# Tuning a nanobody against a LytTR-type domain

The target is an HTH LytTR-type domain-containing protein from Cytophagales.

Target sequence: MEKNFTPPLLVLSLSTPTTSVPIGAYEYARPADILYCQGDRNYSHVHLTNGRRVIVSLTLSILEARLAHGKFLRANRSNLLNMHHIKSYDGLRITLINGITVEVARRRRREVRVSLRLFSEKFYLKKKRCA

Starting nanobody, numbered sequentially: QVQLQESGGGLVQAGGSLRLSCAASGSTYTLNGMGWYRQAPGKQRELVAHSTIGGGPYYADSVKGRFTISRDNAKNTVYLQMNSLKPEDTAVYYCNANYGGPGGIFYDYWGQGTQVTVSS

Nothing here is measured in a lab: all structures and binding effects are computational predictions.

## 1. N98I

The binder's N98, in CDR3, only grazes target I86 and K87. The N98I change is predicted to help binding, and this variant becomes the template.

Isoleucine rests against K87, while binder N96 loses its hydrogen bond to that lysine. Nearby, binder I105 gains contact with target Y89 and D90. Lysine's long hydrocarbon stem probably suits a nonpolar neighbor.

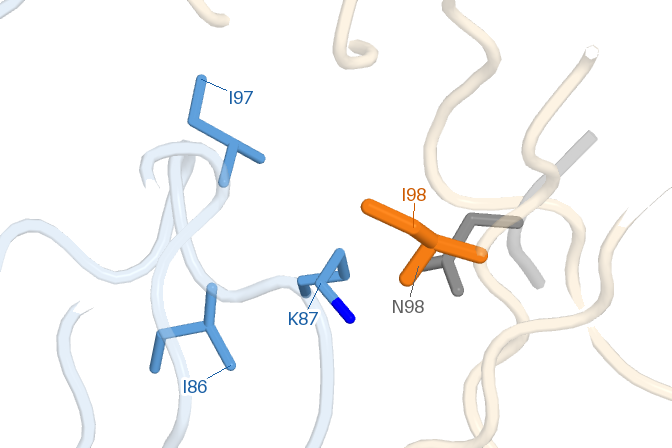
N98I beside target I86, K87 and I97, with the old side chain gray, the new one orange and target residues blue. In every panel, a dashed line is a polar contact in that particular model; a bond that most other predictions lack is treated as absent in the text.

## 2. F106W

CDR3's F106 lies between a target strand (I86 to Y89) and helix (L116, F119, S120), its backbone hydrogen-bonded to Y89's. Predicted affinity with F106W is greatly improved, making this the new template.

Tryptophan keeps the backbone bond and most of the same neighbors. The pose shifts, letting binder N32 hydrogen-bond to target S120. The larger ring likely fills the space between strand and helix more completely.

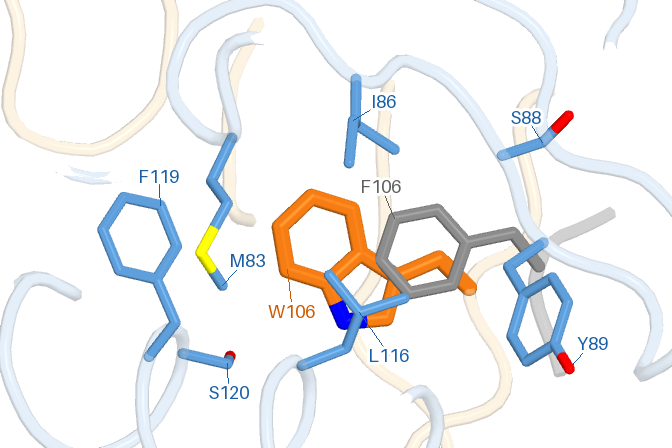
F106W among target I86, S88, Y89, L116, F119 and S120.

## 3. G104A

G104, in CDR3, brushes target Y89, R113, L116 and R117. If the binder takes on G104A, its engagement will likely be severely impaired, so the template stays.

The methyl group presses against R113 and R117, while binder G103 and I105 lose their hold on R113. The loop may need glycine's small size or flexibility to settle here.

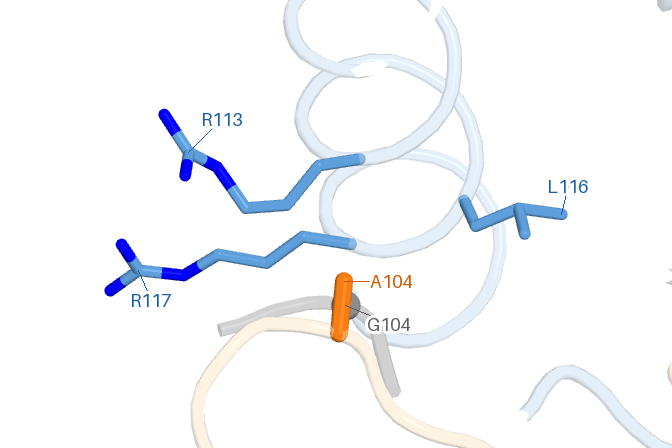
G104A near target R113, L116 and R117.

## 4. I53F + Y58A + G103D

In CDR2, I53 touches target F119, S120 and F123 and makes a backbone hydrogen bond to H84, while Y58 lies against target T49 and I97. CDR3's G103 bonds through its backbone to target R113. Together, the changes are predicted to help binding, and all three enter the template.

F53 sits against F123 and K127, A58 keeps T49, and D103 only skims R113. Binder N32 nestles against target S120 and F123, and binder T52 hydrogen-bonds to H84. Pairing aromatic rings is plausibly useful, but no single substitution can be credited.

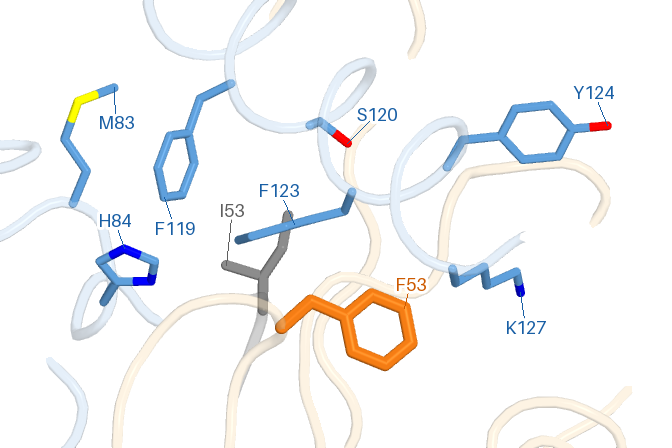
I53F with target H84, F119, F123, K127 and their neighbors.

## 5. T30N + N32Q + A58G

In CDR1, T30 touches target Y124, and N32 fits against S120 and F123, hydrogen-bonding to the serine. Binder A58 meets target T49. Predicted affinity for this combination is badly compromised, and it is dropped.

The binder adopts a different pose, with neither N30 nor Q32 in steady contact and G58 just grazing target K87. Losing CDR1's grip on the helix could explain this, though the effects cannot be separated.

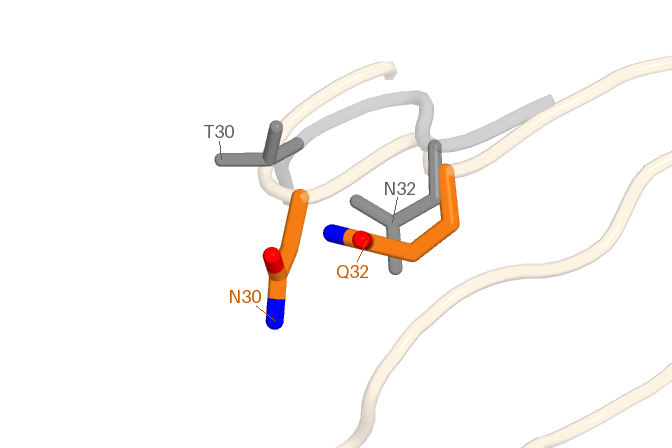
N32Q and T30N, with the old binder laid onto the new pose and no target residue close enough to draw.

## 6. G55A

CDR2's G55 sits at the edge of target H84. With G55A, the binder's engagement will likely be preserved, and the template is unchanged.

Alanine leans on H84, but binder T52 loses its hydrogen bond to that histidine, and binder D61 leaves target N50. The gain and losses may simply cancel.

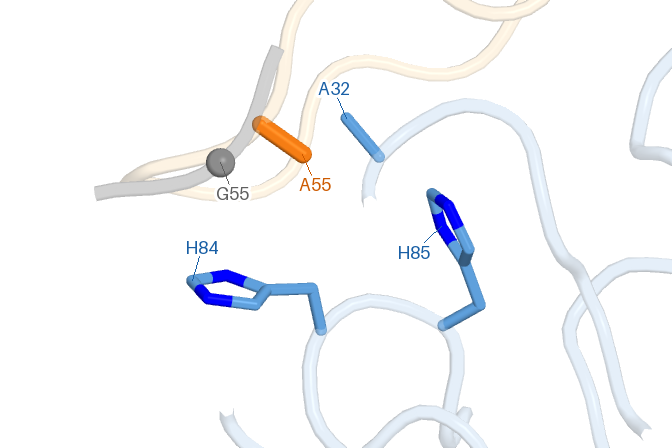
G55A beside target A32, H84 and H85.

## 7. G55P + W106D + Y107F

Binder G55 and Y107 lightly touch target H84 and K87, respectively. Binder W106 bridges strand and helix, hydrogen-bonding to the backbones of Y89 and L116. These changes are predicted to hurt binding severely and are discarded.

No reliable pose emerges. Putting a small, charged aspartate in tryptophan's largely hydrophobic site is the obvious suspect, although proline could also distort CDR2.

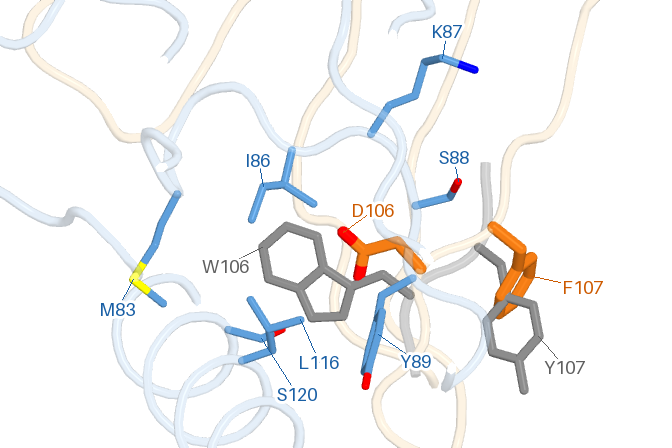
W106D and Y107F laid onto the template's pose, near target I86, K87, Y89 and L116.

## 8. Y59T

CDR2's Y59 makes glancing contact with target T49 and N50. Predicted affinity with Y59T is essentially unaltered, so the template keeps tyrosine.

Threonine still skims N50, suggesting that the ring contributes little at this fringe. A salt bridge appears between binder D103 and target R113, without evident benefit.

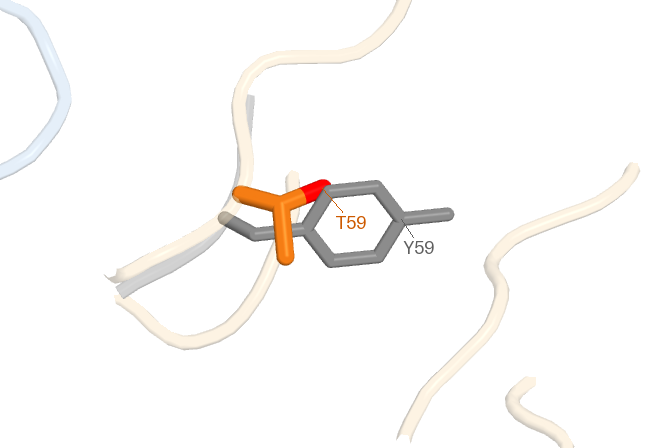
Y59T, with no target residue close enough to draw.

## 9. N96Y

CDR3's N96 now has only slight contact with target K87. If the binder takes on N96Y, its engagement will likely be severely impaired, and the substitution is not kept.

The variant cannot be placed on the target with confidence, so contacts offer no explanation. A bulky ring might crowd K87 or disturb the base of CDR3.

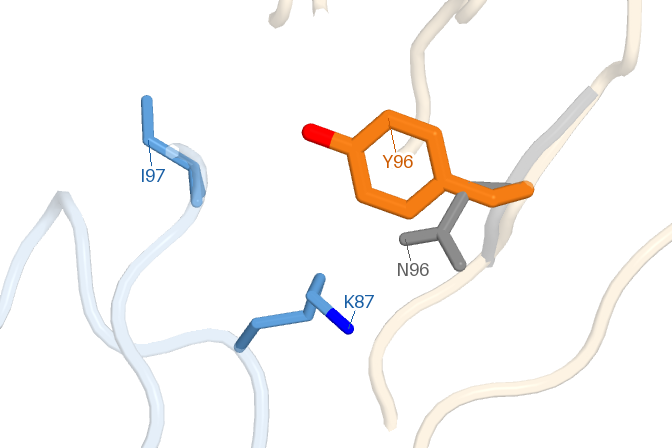
N96Y laid onto the template's pose, near target K87 and I97.

## 10. T30S + G54E + G104S

Binder T30 rests on target Y124, G54 brushes target H84 and F123, and G104 lies lightly along the helix near R113. The combined change is predicted to hurt binding badly, leaving the template in place.

New polar contacts do form: S30 and S104 hydrogen-bond to the backbones of target S120 and R113, respectively, and E54 makes salt bridges with target K122 and K126. However, binder W106 loses its bond to target L116. The earlier G104A result casts suspicion on G104S, without isolating it.

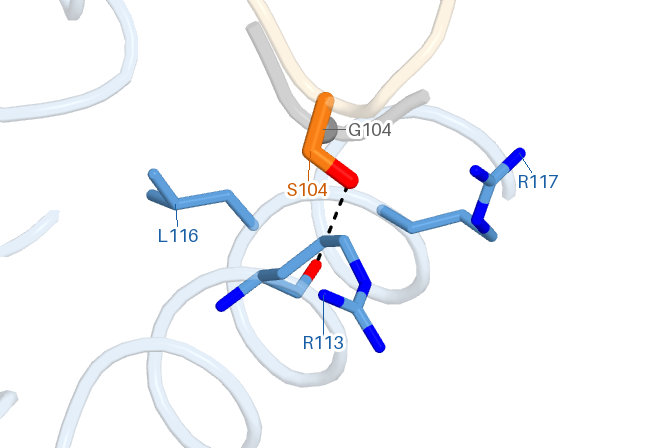
G104S near target R113, L116 and R117.

## 11. G56Q

CDR2's G56 just reaches target H85. Predicted affinity with G56Q is about the same, and the template stands.

Glutamine extends to target T18 and A32, and the salt bridge between binder D103 and target R113 reappears. This edge seems to have room for a side chain but little to offer it.

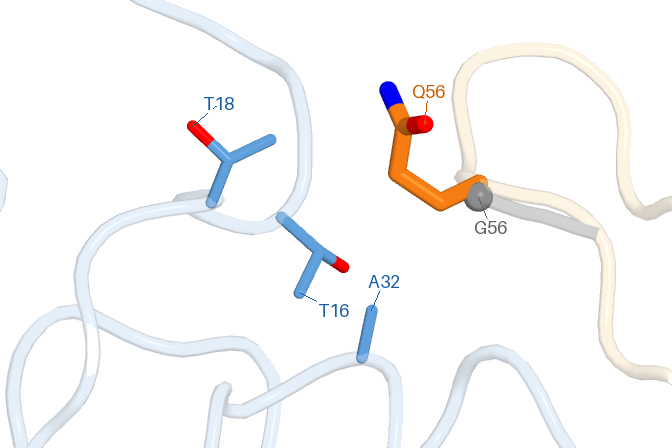
G56Q near target T16, T18 and A32.

## 12. N32Y + H50D + D108S

Binder N32 holds target S120 and F123, CDR2's H50 lies against target I97, and CDR3's D108 forms a salt bridge with target K87. With these substitutions, engagement will likely be greatly weakened, so none is adopted.

No dependable pose is found. Each could contribute: tyrosine may crowd the helix, aspartate puts charge beside a hydrophobic residue, and serine cannot make the salt bridge.

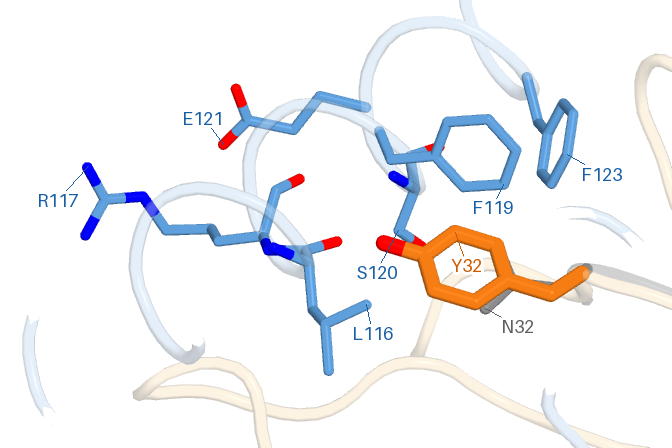
N32Y laid onto the template's pose, near target F119, S120 and F123.

## 13. G104A

This substitution returns on the template that now includes F53, A58 and D103. Binder G104 still grazes target Y89, R113, L116 and R117. The change is again predicted to hurt binding severely and is set aside.

Alanine meets both arginines and the pose shifts. Binder W106 gains contact with Y89, but binder N32 and T52 lose their hydrogen bonds to target S120 and H84. Even a methyl group here seems enough to unseat the other loops.

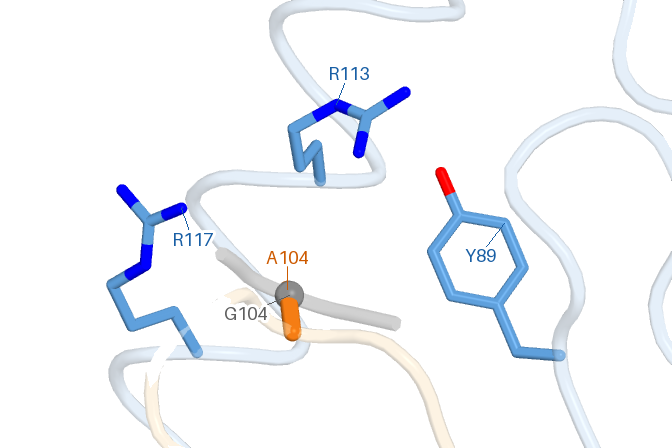
G104A beside target Y89, R113 and R117.

## 14. G104E

The same binder glycine, lightly touching target R113 and R117, now becomes an acidic residue. Predicted affinity with G104E is badly compromised, and glycine stays.

Glutamate contacts both arginines and forms a salt bridge with R117, yet binder N32 loses its grip on target S120 and F123. Matching charges apparently cannot repay the cost of fitting a side chain here.

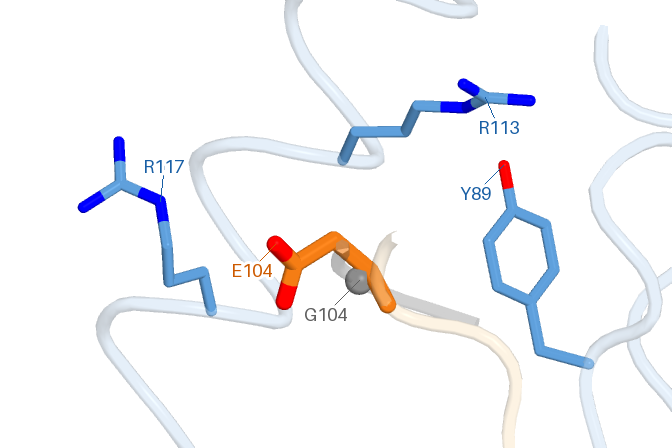
G104E beside target Y89, R113 and R117.

## 15. T30P + N32R + T52I

Binder T30 touches target Y124, while N32 and T52 hydrogen-bond to target S120 and H84, respectively. If the binder takes on this set, its engagement will likely be severely impaired, so the template is retained.

P30 keeps Y124 and I52 lies against H84 and H85, but R32 only brushes target M83, F119 and Y124. Losing the hydrogen bonds is a plausible cause, though individual effects remain unresolved.

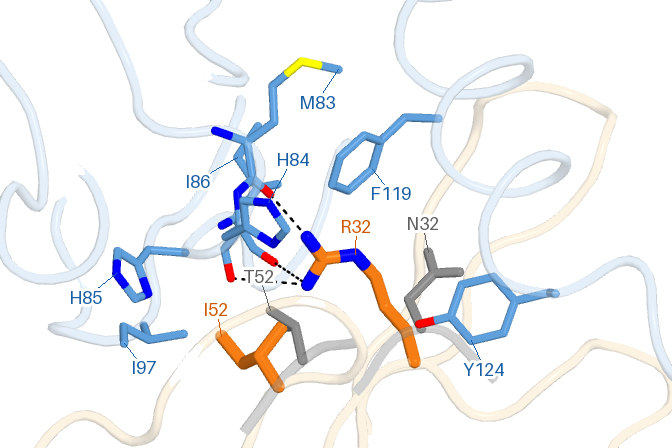
N32R and T52I near target M83, H84, H85, F119 and Y124.

## What this target wants

The best design is variant 4, carrying I53F + Y58A + N98I + G103D + F106W. It has a confidently modeled interface and is predicted to bind far better than the starting nanobody.

Final sequence: QVQLQESGGGLVQAGGSLRLSCAASGSTYTLNGMGWYRQAPGKQRELVAHSTFGGGPAYADSVKGRFTISRDNAKNTVYLQMNSLKPEDTAVYYCNAIYGGPDGIWYDYWGQGTQVTVSS

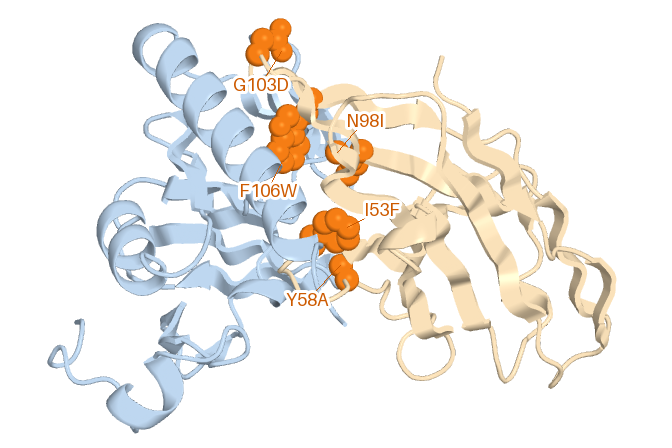
The final complex, with the target pale blue, the binder pale orange and side chains that differ from the start as orange spheres.

The predictions favor tryptophan at binder position 106, between the target's strand and helix, with glycine at 104. Around target K87, they favor nonpolar I98, and the best design keeps acidic D108 there too. Binder I105 covers target Y89, D90 and R113, while binder Y37, L47 and H50 surround target I97.

Compact, polar N32 and T52 supply hydrogen bonds to target S120 and H84, and binder T30 and aromatic F53 meet the helix at Y124 and F123. Evidence for these positions comes from combined substitutions, so it is less certain, although every variant replacing N32 fares much worse.

Binder positions 55, 56 and 59 tolerate the single substitutions tried, without gain. The predictions argue against a side chain at 104, a bulky ring at 96, and new contacts, even salt bridges, that come at the expense of the existing fit along the helix.